Side-chain swaps in a nanobody against a MOSC domain-containing protein

Target, a MOSC domain-containing protein: MRKAEVTTIHDLRSTFPRAGRLNWIGLREGRRLPVLSVPEAEAHPLVGLLGDHGKTAPPRLTALSGEAGEVATPAHAPAIPGGPGRRQVTLIQAEHLPVIAALAGLGSVAPELLRRNLLVSGIPLLALKDRRFQIGEVVLEGTGECHPCSRMEETLGPGGYNAVRGHGGLTARVIRGGRLRVGDPVTVWEEER

Starting nanobody, numbered sequentially along its chain: QVQLVESGGGSVQAGGSLRLSCAASGYTSSIRIMGWFRQAPGKEREGVAALLLTRGIAYYADSVKGRFTVSLDNAKNTVYLQMNSLKPEDTALYYCAADVPLPGRRGSSLDDLYWGQGTQVTVSA

Predicted starting complex, target first:
Amino acid sequence: MRKAEVTTIHDLRSTFPRAGRLNWIGLREGRRLPVLSVPEAEAHPLVGLLGDHGKTAPPRLTALSGEAGEVATPAHAPAIPGGPGRRQVTLIQAEHLPVIAALAGLGSVAPELLRRNLLVSGIPLLALKDRRFQIGEVVLEGTGECHPCSRMEETLGPGGYNAVRGHGGLTARVIRGGRLRVGDPVTVWEEER
Amino acid sequence: QVQLVESGGGSVQAGGSLRLSCAASGYTSSIRIMGWFRQAPGKEREGVAALLLTRGIAYYADSVKGRFTVSLDNAKNTVYLQMNSLKPEDTALYYCAADVPLPGRRGSSLDDLYWGQGTQVTVSA
């Protein structure tokens, strides 16, 4: 840009204050199981996060046949979060947890209660919608706002759904897989292609 | 290196069924994940289903949940996609993909996967 240049909305949307940090990783290993806090996880473009199965639809039958010949799932098997598609991984802004807690009238809200995969601080997550960003060696693309589900009222009490609305984080898909580790930097990803 | 050949595409009326096959050949012992993608004209390629071969765990897109099933025949190195209750919206070129882990990198981008040439599925109203 030249001296006395005009700042466009495109310029503003492309300017980030600083790198973020991955503070916490959660995996939903099975039905009725709490979110498991892990120090690292693997991301994959065909799956999302390996080992992330969601609480509402665990693959209990035949999913881990191991040494069986033909491995099949039932025709009516429920969808598993983190599979193929644009909503493979969910991120929540760490700075929003105290906001959600205050709005819901709680002392604190742990990331496990919101059942998000990645807790990120320092970089504004909603600004990463439709952008690629890097966490360690993994590249993700923000795909939309992660809205609260109806269970937020049960989890956080009356008004909990609305306490999360606007603060629920970001959905993403995996562009390049690899290992995620708590402590990894989070940066906007820049590539020629 | 791995080569993937899809078959089983064709035309069917809504409500019908098709079974796609993806035969893998070459260095197949290194394949960790196989999946199915589809692309309709003018649309972005989207994931349909994936199978983690070492754990036998399948993943499905919401749009095909309950209608599509993946299975594996280890003796033939072939992954199947059983498509039931087909809808006109399922019309697309269906691709098989395979991930072979790279040393020092646990995952790959979509461009780093092995892809078949695709098989056309057409569902008429």

All structures and binding outcomes were predicted from modeled interfaces, and none was measured.

1. The first step modeled aspartate in place of Ile57 and threonine in place of Ala58 in the binder's CDR2, and the pair appeared to enhance binding. Ile57 had rested on target His53, whereas aspartate made no stable contact. Position 58 left target Thr73 and grazed target His53 and Pro59. The pose shifted, and binder Arg106 no longer sat near target Arg179, which may have eased repulsion. This design became the parent sequence.

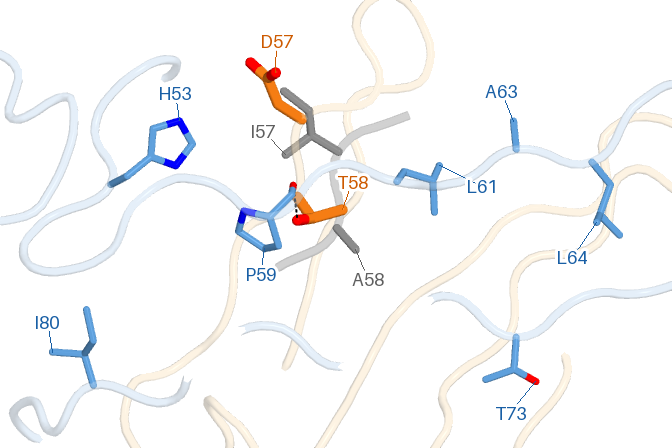
Aspartate in place of Ile57 and threonine in place of Ala58, with old side chains gray, new ones orange, and target residues including His53, Pro59 and Thr73 blue. Dashes in these pictures mark polar contacts in a single prediction; some don't hold up in repeat predictions, and the text doesn't count them.

2. Phenylalanine in place of Tyr59 in CDR2, with asparagine in place of Gly107 in CDR3, pushed predicted binding sharply downward. Tyr59 had packed against target Val47 and His53 and hydrogen-bonded to the backbone of target Gly51, while Gly107 had skimmed target Arg176 and Gly177. Phenylalanine lacks the hydroxyl for that bond, but no reliable pose emerged to support this explanation. The parent sequence was kept.

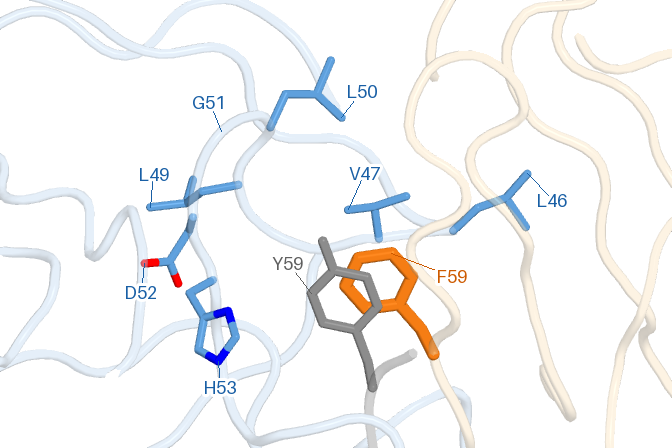
Phenylalanine in place of Tyr59, with target Val47, Gly51 and His53.

3. Put simply, phenylalanine in place of Ala97 and glutamate in place of Ser109, both in CDR3, made the modeled binder stick far less tightly. Phenylalanine pressed on target Leu46, which alanine had only brushed, but glutamate lost most of serine's contact with target Arg176 despite its complementary charge. The binder adopted a different pose, possibly to accommodate the ring. Neither swap was retained.

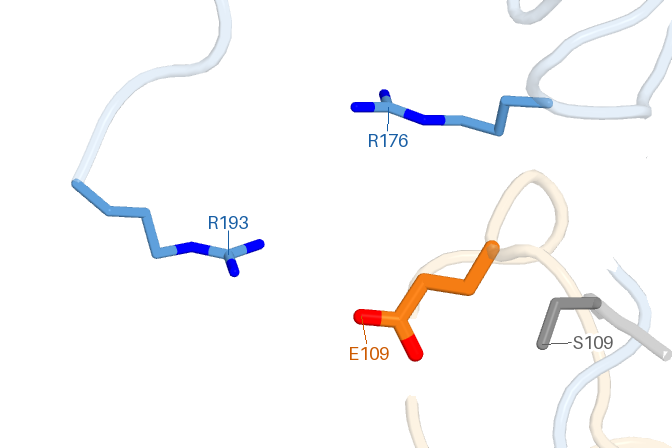
Glutamate in place of Ser109, with target Arg176 and Arg193 and the old binder laid onto the new pose.

4. Once tryptophan was introduced in place of both Ile33 in CDR1 and Thr58 in CDR2, the predicted interaction weakened greatly. Ile33 had fitted against target His44, Leu46 and Val47, and Thr58 had lightly touched target His53 and Pro59. The large rings may not have fitted, although the variant could not be placed with confidence. The parent sequence stood.

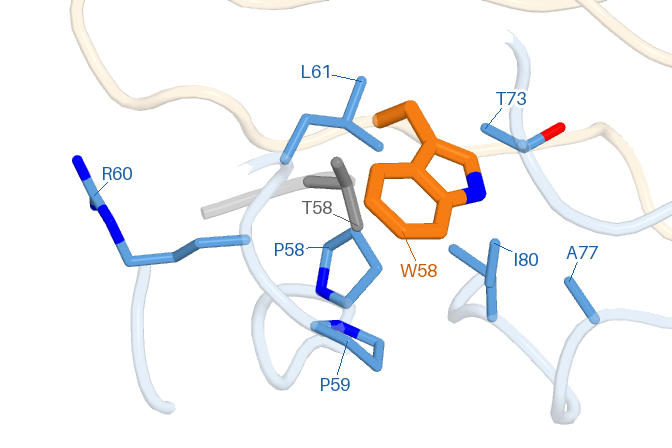
Tryptophan in place of Thr58, with target Pro59, Leu61 and Thr73.

5. This step modeled methionine in place of Tyr59 and alanine in place of Ser109, which appeared to impair binding severely. Methionine lay against target Val47, Ile80 and Gly83 but lost the hydrogen bond to target Gly51, while alanine still contacted target Arg176. In the shifted pose, binder Asp57 and Thr58 engaged target Ile80, apparently without making up the loss. Both swaps were dropped.

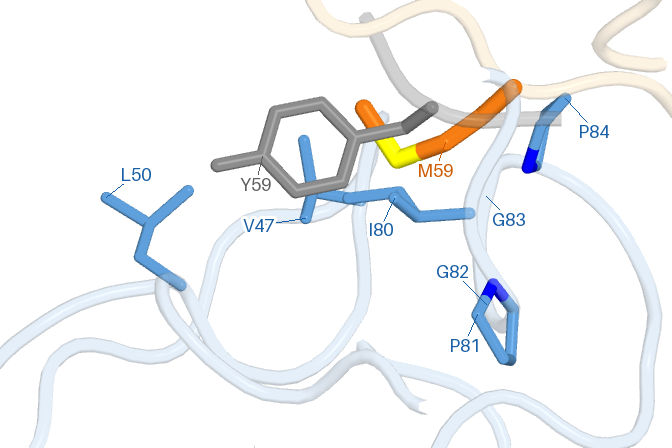
Methionine in place of Tyr59, with target Val47, Ile80 and Gly83.

6. Arginine in place of Tyr59, with leucine in place of Asp112 in CDR3, pushed computed binding downward. As the pose moved, arginine packed against target Val47 and hydrogen-bonded to the target backbone at Val47 and Asp52. Position 112 had no lasting contact before or after, suggesting that a flexible, charged chain was a poor substitute for the ring at 59. The parent sequence was unchanged.

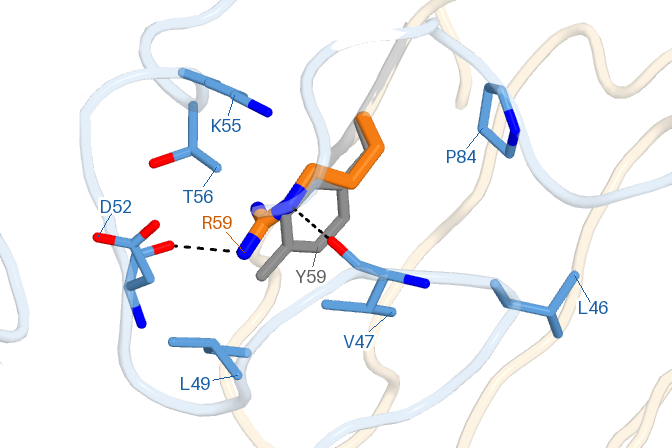
Arginine in place of Tyr59, with target Val47 and Asp52 and the old binder laid onto the new pose.

7. Glutamate in place of Asp57 and threonine in place of Ser109 were predicted to make the binder stick more tightly. The longer glutamate just reached target Gly51. Threonine, which adds a methyl group to serine, stayed against target Arg176, and binder Arg106 also settled onto that arginine as the pose shifted. Fuller packing there may have helped, although neither swap was tested alone. Both entered the parent sequence.

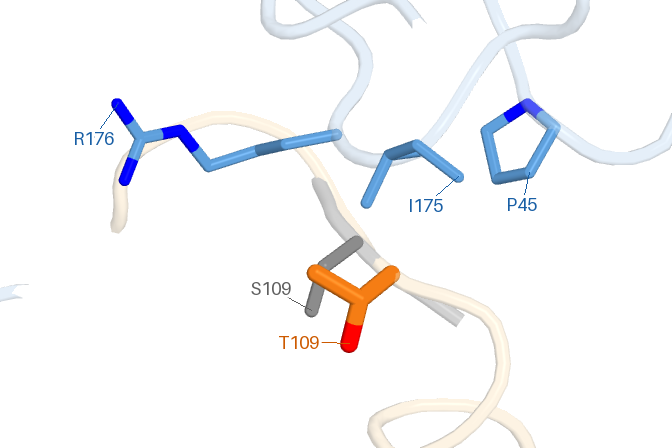
Threonine in place of Ser109, with target Pro45, Ile175 and Arg176.

8. Once glutamate in place of Ala50 in CDR2 and threonine in place of Ser108 in CDR3 were introduced, the modeled interaction weakened. Threonine kept the backbone hydrogen bond to target Gly177 and added packing against target His44 and Pro45. Position 50 moved from target Leu46 to Val47, and placing a charge beside these nonpolar residues was plausibly costly. The shifted pose gained contacts elsewhere, but binder Glu44 lost its salt bridge to target Arg173, and binder Tyr59 left target Val47 and Leu50. The swaps were discarded.

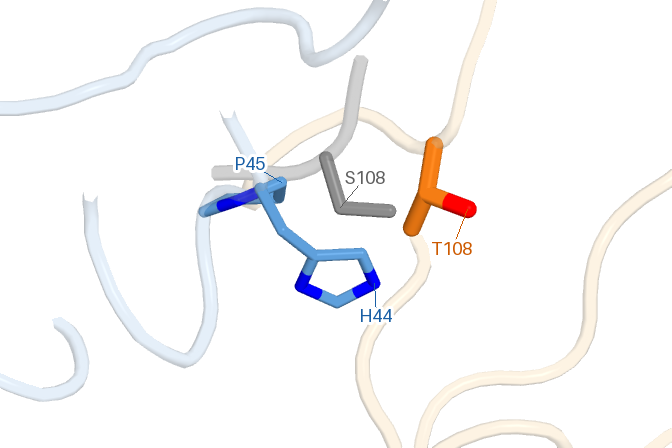
Threonine in place of Ser108, with target His44 and Pro45 and the old binder laid onto the new pose.

9. Modeled here were tyrosine in place of Glu57 and asparagine in place of Ser108, and they appeared to impair binding. Tyrosine spread over target Gly51, Gly54 and Lys55, while asparagine kept the backbone bond to target Gly177 and packed against it. The pose shifted and binder Arg106 lost its packing against target Arg176, but the contacts did not clearly explain the decline. The parent sequence was kept.

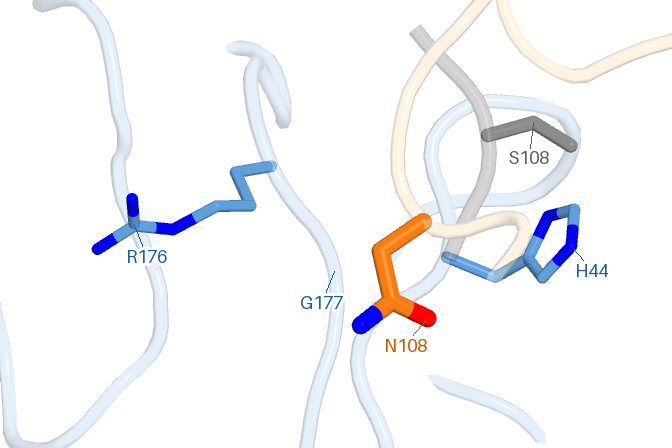
Asparagine in place of Ser108, with target His44, Arg176 and Gly177.

10. Valine in place of Ile33, with lysine in place of Leu110 in CDR3, drove predicted binding far downward. The shorter valine held target His44 but no longer reached target Leu46. Leu110 had covered target Pro45, whereas lysine brought a positive charge near target Arg173. Lost nonpolar contact and added repulsion probably both mattered, and binder Tyr59 also lost its bond to target Gly51. Neither swap was carried forward.

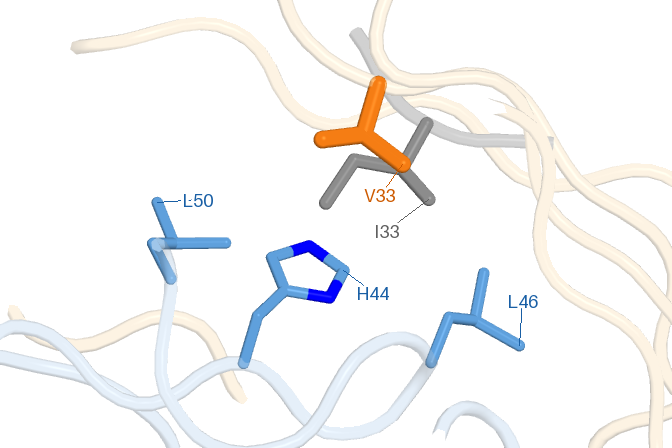
Valine in place of Ile33, with target His44, Leu46 and Leu50.

11. Put simply, tyrosine in place of Gly56 and serine in place of Tyr59, both in CDR2, made the modeled binder stick less tightly. Tyr56 firmed up a glancing contact with target Leu61. Serine, however, gave up Tyr59's packing against target Val47, Leu50 and His53 and its bond to target Gly51, leaving only faint contacts. A hydroxyl without the ring's reach seemed insufficient, and the parent sequence stood.

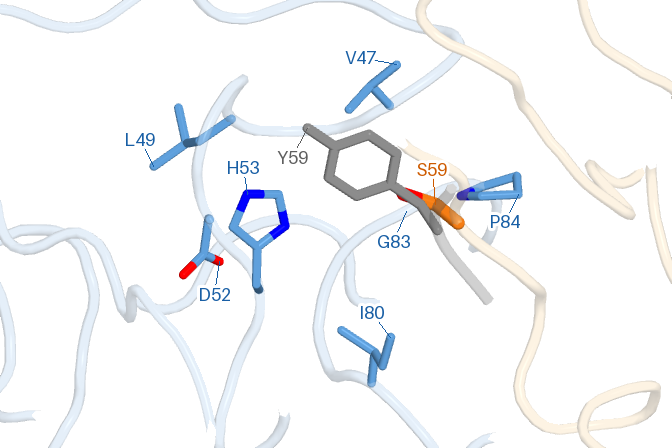
Serine in place of Tyr59, with target Val47, Gly83 and Pro84.

12. Once lysine in place of Tyr59 and isoleucine in place of Arg106 in CDR3 were introduced, the computed interaction weakened. Lysine lay along target Val47 and Gly83 and bonded to the target backbone at Leu49 and Asp52 instead of Gly51. Position 106 left target Arg176 for target Glu137, shedding both packing and a like-charge contact. Salt bridges formed elsewhere in the shifted pose but apparently did not compensate for the losses. Both swaps were dropped.

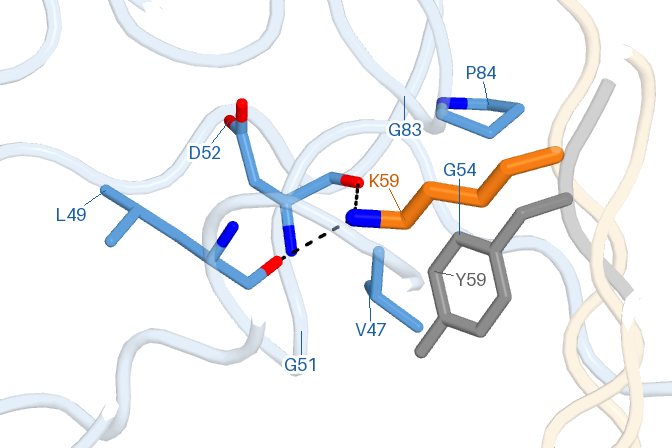
Lysine in place of Tyr59, with target Val47, Leu49 and Asp52.

13. This step modeled tyrosine in place of Gly107 and valine in place of Ser108, which appeared to enhance binding. Tyrosine lay against target Arg176, which glycine had only skimmed. Valine preserved the backbone bond to target Gly177 and added packing against that residue and target Pro45. As the pose shifted, binder Arg106 left the like-charged target Arg176 for a salt bridge with target Glu137. Better packing and charge pairing may both have contributed, and the two swaps entered the parent sequence.

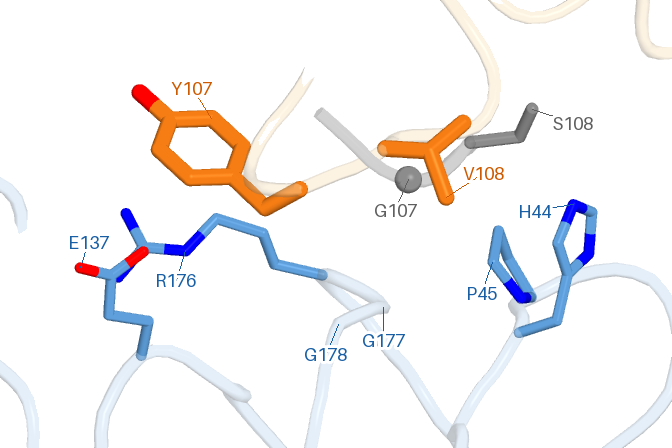
Tyrosine in place of Gly107 and valine in place of Ser108, with target Pro45, Glu137, Arg176 and Gly177.

14. Arginine in place of Tyr59, with isoleucine in place of Leu113 in CDR3, pushed predicted binding steeply downward. Arginine abandoned tyrosine's packing against target Val47 and Pro84 for target Leu50, Gly51 and Ile80, and its hydrogen bond went to the backbone of target Leu49. Isoleucine kept target Leu46 and reached target Pro45, but binder Leu110 left that proline and binder Glu44 lost its salt bridge to target Arg173. This wider rearrangement may have added to the cost. The parent sequence was unchanged.

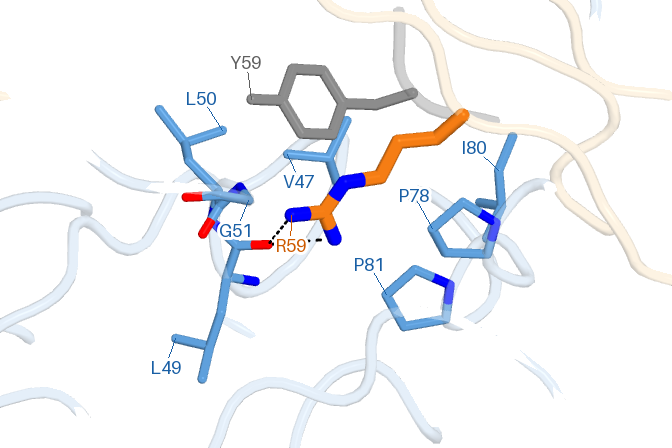
Arginine in place of Tyr59, with target Leu49, Leu50, Gly51 and Ile80.

15. Aspartate in place of Gly35 in CDR1 and glycine in place of Arg106 were predicted to make the binder stick much less tightly. Gly35 had sat at the edge of target Leu46, an unpromising site for a charge, and glycine could not replace Arg106's salt bridge to target Glu137. With no dependable pose for the variant, both explanations remained conjecture. The swaps were discarded.

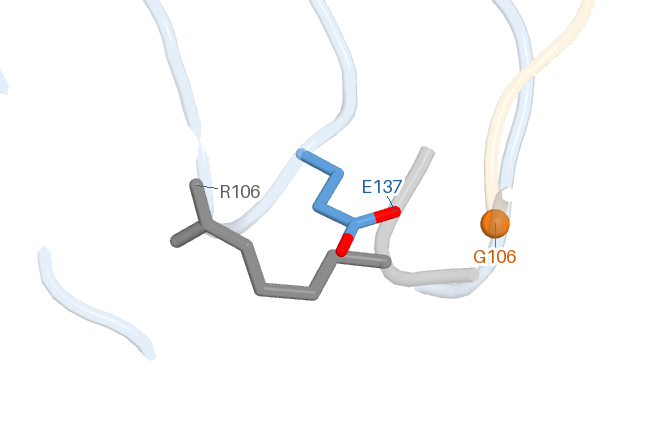
Glycine in place of Arg106, with target Glu137.

16. Once tyrosine in place of Arg55 in CDR2 and glutamate in place of Leu113 were introduced, the modeled interaction weakened greatly. Position 55 made no consistent contact in either form. Glutamate traded leucine's packing against target Leu46 for a hydrogen bond to target His44. In the shifted pose, binder Ile33 came off target Leu46 and Val47, and binder Tyr59 lost its bond to target Gly51. A charge on this nonpolar patch was the likelier cause, and the parent sequence was kept.

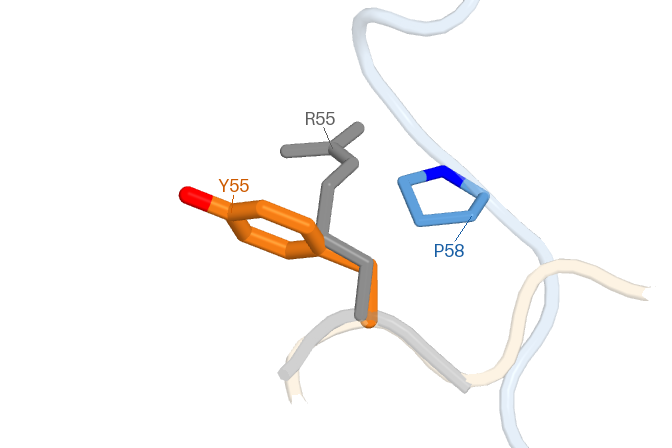
Tyrosine in place of Arg55, with target Pro58 and the old binder laid onto the new pose.

17. Modeled here were isoleucine in place of Glu57 and serine in place of Val108, both starting residues, and they appeared to impair binding severely. Isoleucine rested on target Gly54, whereas glutamate had grazed target Gly51. Serine retained the backbone bond to target Gly177 but lost valine's packing there and against target Pro45. That loss may have outweighed the new backbone bonds made by the shifted CDR2. Neither swap was retained.

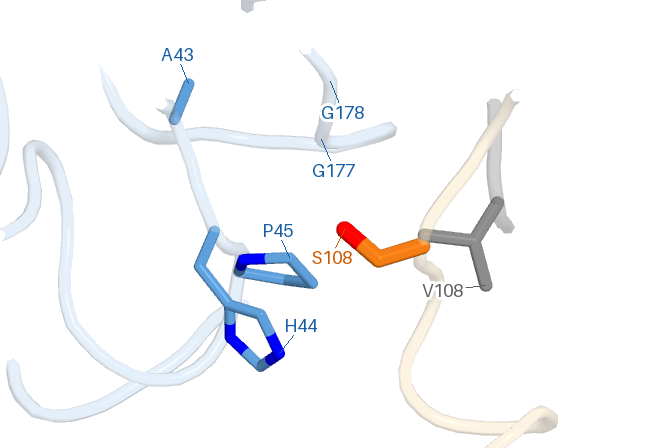
Serine in place of Val108, with target His44, Pro45 and Gly177.

The best design came from step 13 and was predicted to bind far better than the start, with a confidently modeled interface. It carried Glu57, Thr58, Tyr107, Val108 and Thr109, accumulated in steps 1, 7 and 13.

Final sequence: QVQLVESGGGSVQAGGSLRLSCAASGYTSSIRIMGWFRQAPGKEREGVAALLLTRGETYYADSVKGRFTVSLDNAKNTVYLQMNSLKPEDTALYYCAADVPLPGRRYVTLDDLYWGQGTQVTVSA

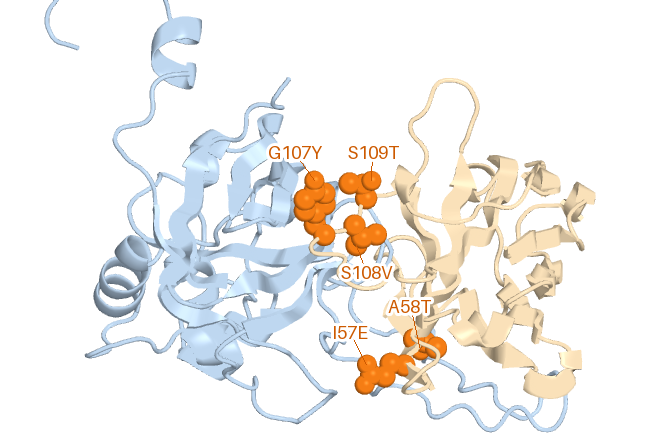
The whole final complex, with the target pale blue, the binder pale orange and side chains that differ from the start as orange spheres.

The predictions favored a binder that covered target Pro45, Leu46 and Val47 with nonpolar side chains, supplied by Ile33, Phe37, Ala50, Val108, Leu110 and Leu113. They also favored tyrosine at binder position 59, where a ring packed against target Val47 and Pro84 and a hydroxyl could reach the backbone of target Gly51. Every variant lacking that tyrosine fared worse, although swaps always came in pairs, so preferences at single positions remained inferences. In CDR3, the favored arrangement set aromatic Tyr107 and small, branched Thr109 against target Arg176, with Val108 bonded backbone to backbone with target Gly177. Around this core, binder Arg32, Glu44 and Arg106 formed salt bridges with target Glu42, Arg173 and Glu137, respectively, and binder Asp99 hydrogen-bonded to target His44.

The predictions disfavored designs that brought charge onto the nonpolar patch from binder positions 35, 50, 110 or 113, changed the size of Ile33, or returned Val108 to serine. New contacts elsewhere generally did not rescue a design that had disturbed this core.